# Side-chain recognition in a nanobody against a putative adenylate cyclase

The target is a putative adenylate cyclase from Teredinibacter turnerae.

Target sequence: MSEEIERKFLLNELPADIATWPQPAAILQGYLQKDQHKDLRIRKKGNKYTLTAKHGTGLVREENEQEIDKTLFDILWPFTAEARIEKLRYTRVIDEGEMVIDKYLGDLSGLLLMEVEFNDEQLARTYSPPLNFAKEVTDDPRYRNAALAAHGTPAI

Starting nanobody, numbered sequentially: QVQLVESGGGLVQAGDSLRLSCAASGRTDEIKDVAWFRQAPGKEREFVAAIGWRSGSTYYADSVRGRFTISKDNAKNTVNLRMNSLKSEDTAIYYCAADTDKDDDGFYYEVDYNYWGQGTQVTVSS

All structures and effects described here are computed, and none is confirmed by experiment.

## The CDR3 loop

Step 1 builds D104N+F107I from the starting design. The variant is predicted to bind more strongly and becomes the template, the best design so far. In CDR3, D104 forms salt bridges with target K8 and R144 but lies near the acidic E6 and E115, whereas neutral N104 only brushes R144. F107 rests on target A147 and H151, while the smaller I107 settles against K34, A146 and A147. Relieved repulsion, a better nonpolar fit, or both may contribute.

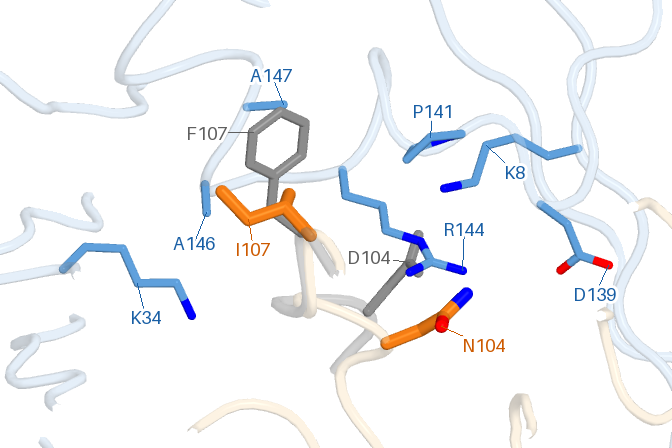
D104N+F107I near target K8, K34, R144 and A146, with old side chains gray, new ones orange and target residues blue. These views use one predicted model apiece and draw its polar contacts as dashes; a bond that most other predictions lack is treated as absent in the text.

Following N104D+Y108E+V111F in step 2, predicted binding is severely impaired, and no reliable pose emerges. In the template, Y108 lies on target P141, and V111 nestles among Q36, H37, K38, D39 and K54. Added charge or crowding could be responsible.

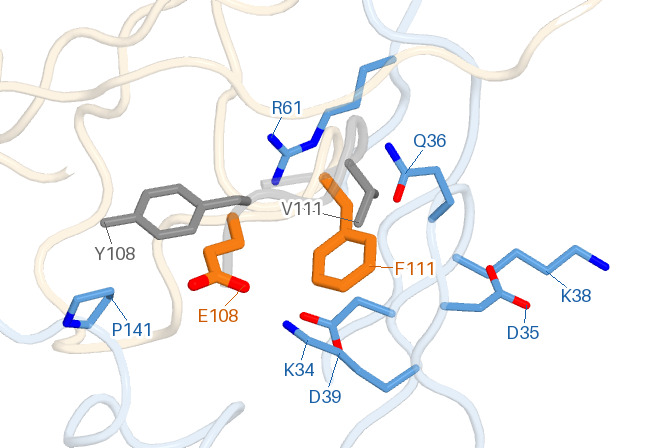
Y108E+V111F near target Q36, K38, D39 and P141.

Step 3 tests Y113D, and the computed consequence is a large loss, with no dependable pose. Y113 hydrogen-bonds to target R61 through its backbone, which aspartate also has, so that contact does not explain the result.

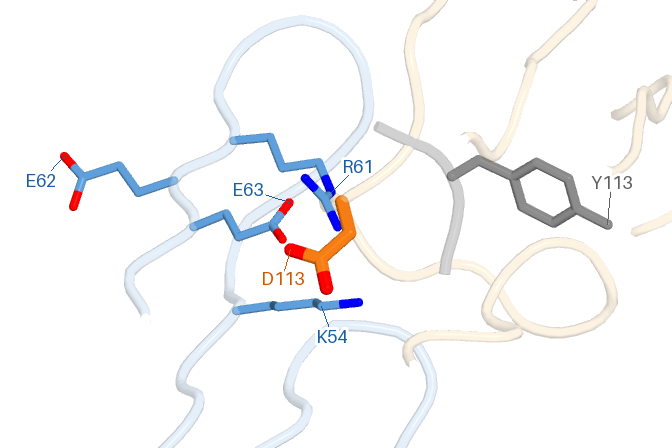
Y113D laid onto the template's pose, near target R61, E62 and E63.

## CDR2 and CDR3 side by side

The R54I+G106D variant of step 4 is predicted to be a far weaker binder and cannot be placed with confidence. R54, in CDR2, touches target E4 and I5 and pairs with E121, a salt bridge isoleucine cannot make. The backbone of G106 bonds to target R144, and a side chain there may strain the loop.

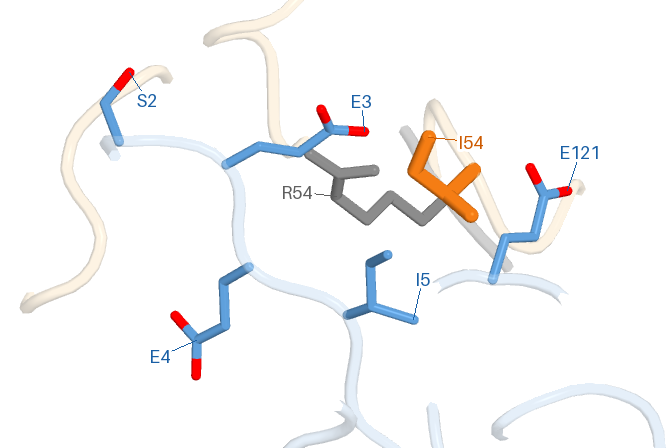
R54I near target E4, I5 and E121.

After S57Y+D112E in step 5, modelled binding falls sharply and the pose is uncertain. S57 only grazes target T138 and D139, while D112 pairs with target K34 close to the acidic D39. Glutamate keeps the charge but extends it, which may upset that balance, although the bulky tyrosine could equally be the cause.

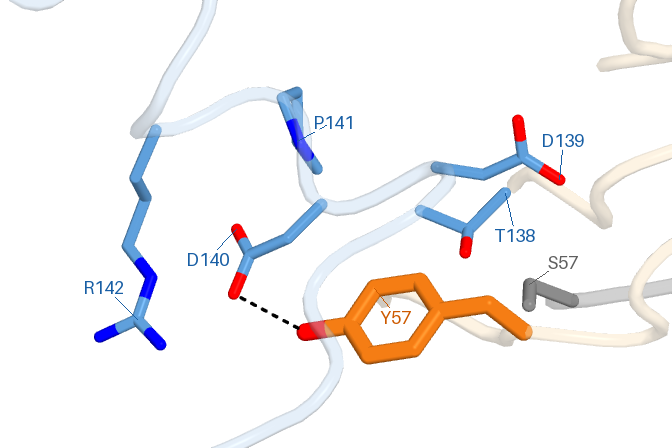
S57Y near target T138, D139 and P141.

## The contacts around target Q36 and P141

Step 6 introduces Y108Q+V111Y, for a large predicted loss and no trustworthy pose. As in step 2, the ring lying on target P141 is removed while a ring replaces the closely surrounded V111, so the two effects remain entangled.

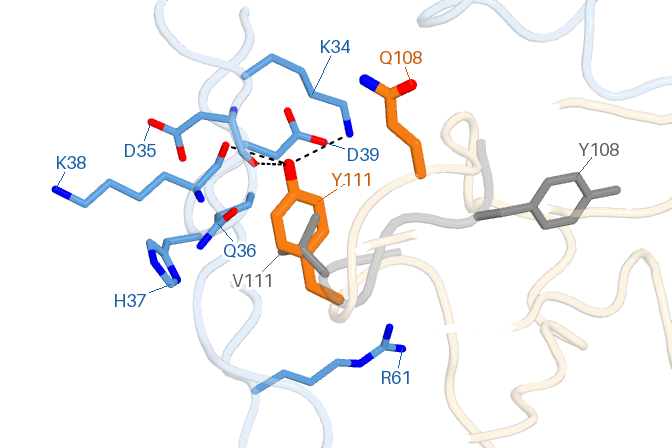
Y108Q+V111Y near target Q36, H37, K38 and D39.

Step 7 builds E110V from the template. It is predicted to bind far more strongly and becomes the new template. E110 hydrogen-bonds to target H37 and, through its backbone, to Q36. V110 gives up the H37 bond but still lies against that residue, and adds a backbone-to-backbone bond with Q36. Valine favors an extended backbone, which may encourage this pairing. Nearby, I107 gains target P141 and R144 while leaving A147, and Y108 bonds to the backbone of target D139.

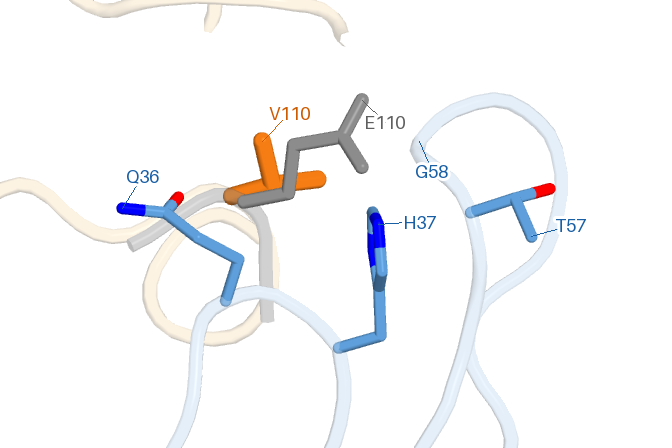
E110V near target Q36, H37 and G58.

With D29S+Y108L in step 8, the complex shows impaired binding in the prediction. Position 29, in CDR1, hardly meets the target with either residue. Y108 covers target P141 and bonds to the D139 backbone, whereas L108 merely skims Q36.

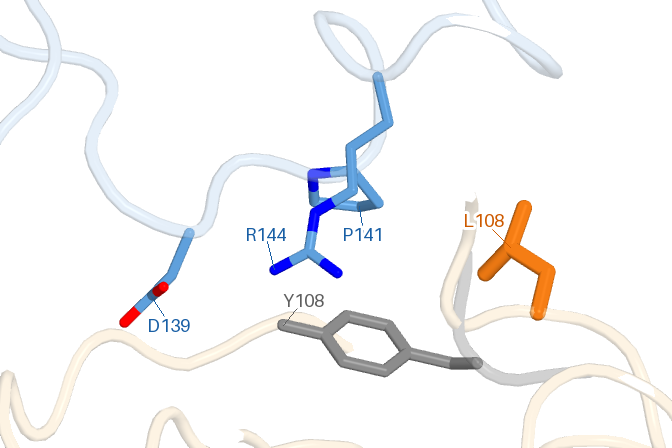
Y108L near target D139, P141 and R144.

Step 9 isolates Y108L, and the computed outcome is a large loss. Leucine again gives up both tyrosine contacts, and its neighbor I107 again loses target K34 and A146. The tyrosine therefore appears to anchor this stretch of loop. The milder loss in step 8 suggests that D29S helps, though its faint contact does not show how.

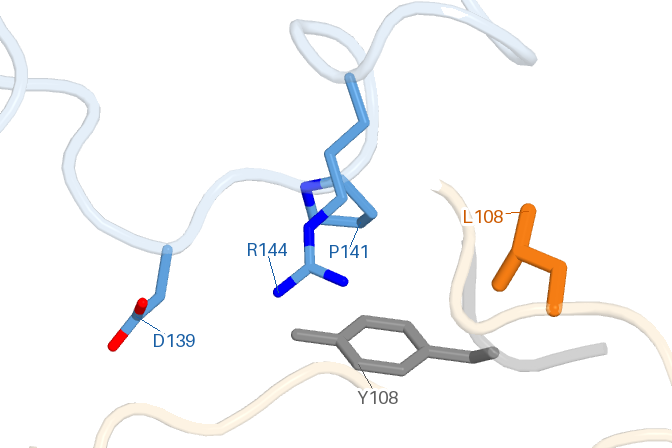
Y108L alone, with target D139, P141 and R144.

The D29Y+D105N+I107L variant of step 10 is modelled as a much weaker binder, without a settled pose. In the template, D105 bonds to target Y31 and the N145 backbone, and I107 fits among K34, P141, R144 and A146. Lost charge or shifted branching might disturb this patch, but the new ring at 29 cannot be excluded.

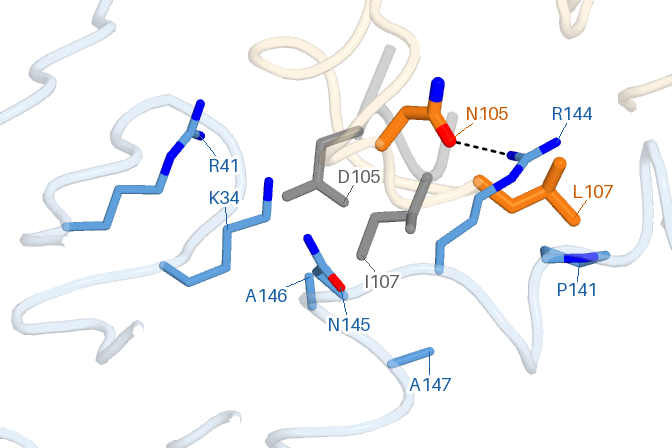
D105N+I107L near target K34, R144, N145 and A146.

Following D112E+N114E in step 11, predicted binding is greatly impaired and no credible pose remains. The mutations lengthen the partner of target K34 and add charge where N114 rests on target R61. D112E recurs from step 5, raising suspicion without isolating it.

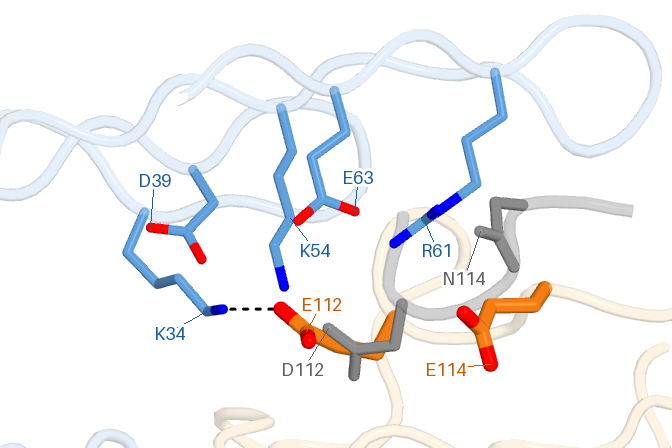
D112E+N114E near target K34, D39 and R61.

## The loops around target D139

Step 12 tests S57G, which makes essentially no predicted difference, so the template stays. S57 lies against target D139, while glycine scarcely reaches it. The serine side chain seems to contribute little.

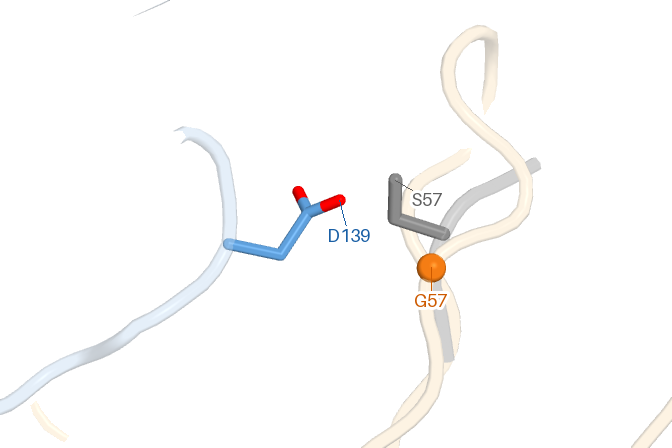
S57G beside target D139.

The D29E+I107F variant of step 13 is expected to bind far more weakly. E29, like D29, makes only a glancing contact. F107 keeps target P141 but loses K34, R144 and A146, and Y108 loses its bond to the target D139 backbone. The ring probably fits this site less well than isoleucine.

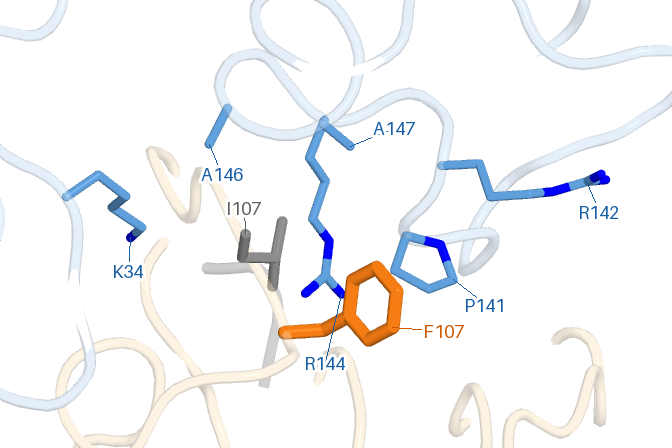
I107F near target K34, P141, R144 and A146.

After D29S+I107F+Y108L in step 14, modelled binding is impaired. S29 now hydrogen-bonds to target E3, but F107 retains only P141 and L108 just brushes Q36. The loss resembles that of step 8, so phenylalanine adds no obvious penalty once the tyrosine is gone.

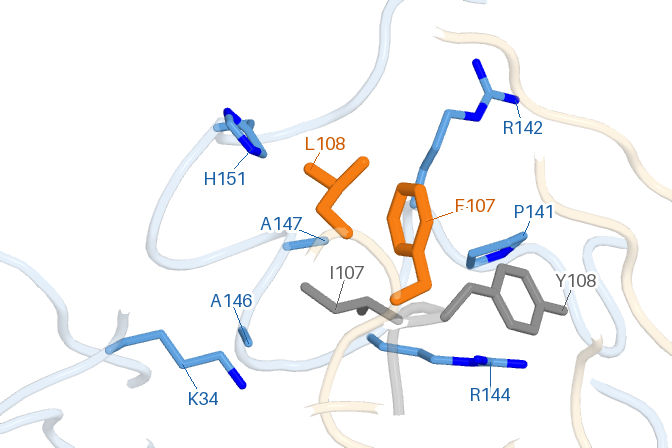
I107F+Y108L near target K34, P141 and A146.

Step 15 combines D29S+S55T+S57N, for a predicted gain, and this variant becomes the template. S29 has no lasting target contact. In CDR2, T55 keeps the serine's hydrogen bond to target D139 and adds packing against it. N57 preserves the contact with D139 and adds hydrogen bonds to it and to the target T138 backbone. Neutral donors plausibly suit this acidic loop, though no single mutation can take the credit.

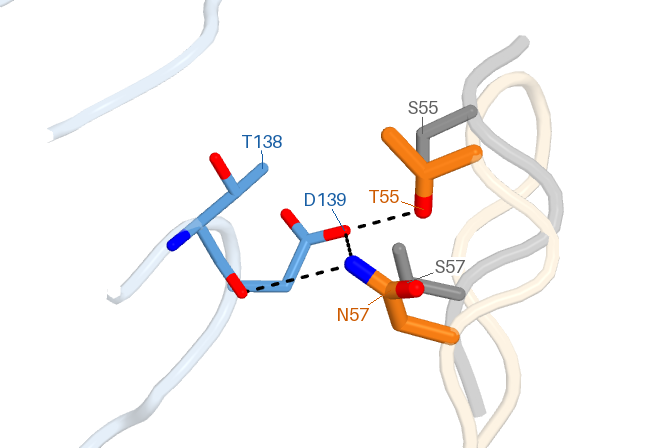
S55T+S57N near target T138 and D139.

## The target segment from K34 to D39

The N104W+Y109D+D112E variant of step 16 is predicted to be far weaker, with no convincing pose. N104 only grazes target E6 and R144, but Y109 spreads across K34, D35 and Q36. Aspartate would replace that broad surface with a like charge near D35. The bulky tryptophan and the longer acid at 112 may also contribute.

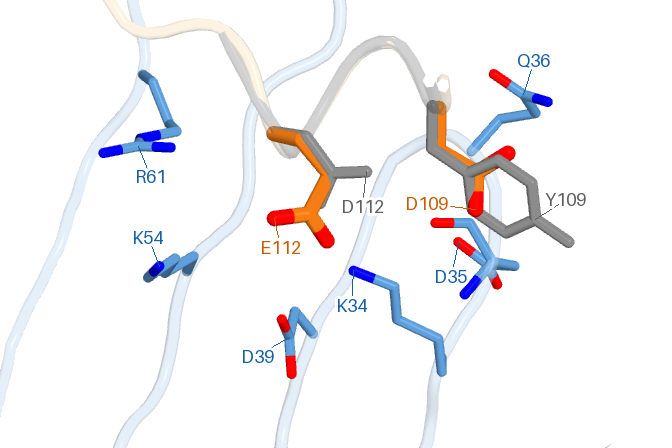
Y109D+D112E laid onto the template's pose, near target K34, D35, Q36 and D39.

Following V111S in step 17, computed binding drops steeply and the pose becomes unreliable. V111 holds target Q36 and R61 through backbone bonds, and packs among Q36, H37, K38, D39 and K54. Serine could make the same backbone bonds, so the loss points to valine's branched, nonpolar side chain. Together with the aromatic variants, this suggests a site that needs filling but may have little spare room.

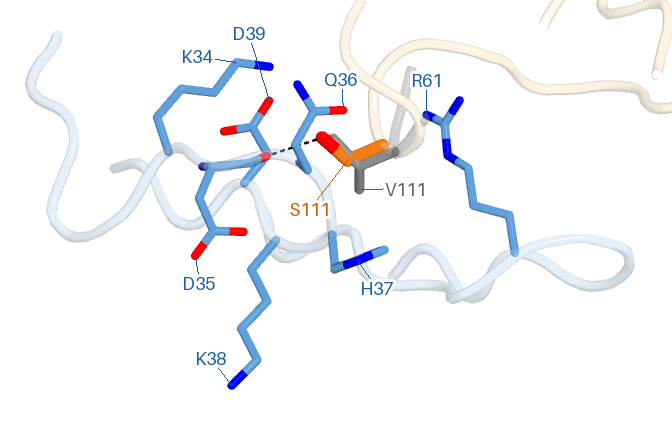
V111S near target Q36, H37, K38 and D39.

## What the target asks of a binder

The best design is that of step 15, which carries D29S+S55T+S57N+D104N+F107I+E110V and is predicted to bind far better than the start.

Final sequence: QVQLVESGGGLVQAGDSLRLSCAASGRTSEIKDVAWFRQAPGKEREFVAAIGWRTGNTYYADSVRGRFTISKDNAKNTVNLRMNSLKSEDTAIYYCAADTDKDNDGIYYVVDYNYWGQGTQVTVSS

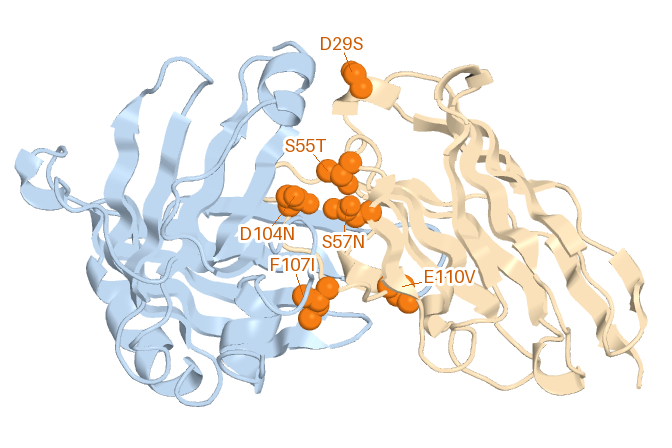
The whole final complex, with the target pale blue, the binder pale orange and side chains that differ from the start as orange spheres.

The predictions favor an interface carried by binder positions 107 to 112. Isoleucine suits 107, against target K34, P141 and A146, and tyrosine suits 108, covering P141 and bonding to the D139 backbone. Valines at 110 and 111 pair their backbones with target Q36, and V111 fills the adjoining site. Single mutations support the choices at 108, 110 and 111. The case for Y109, and for the short acid D112 opposite target K34, rests on combined mutations.

Around this core, the favored design has neutral polar residues at 29 and 104, hydrogen-bond donors at 55 and 57 facing target D139, and R54 beside target E3. It also keeps G106 and Y113, and the salt bridges from D101 to target K54 and R61 and from D103 to target R41.

The predictions most clearly disfavor leucine at 108, serine at 111, aspartate at 113 and a return to glutamate at 110. Aromatic rings at 107 or 111 and glutamate at 112 also look unfavorable, although each was changed only alongside other positions.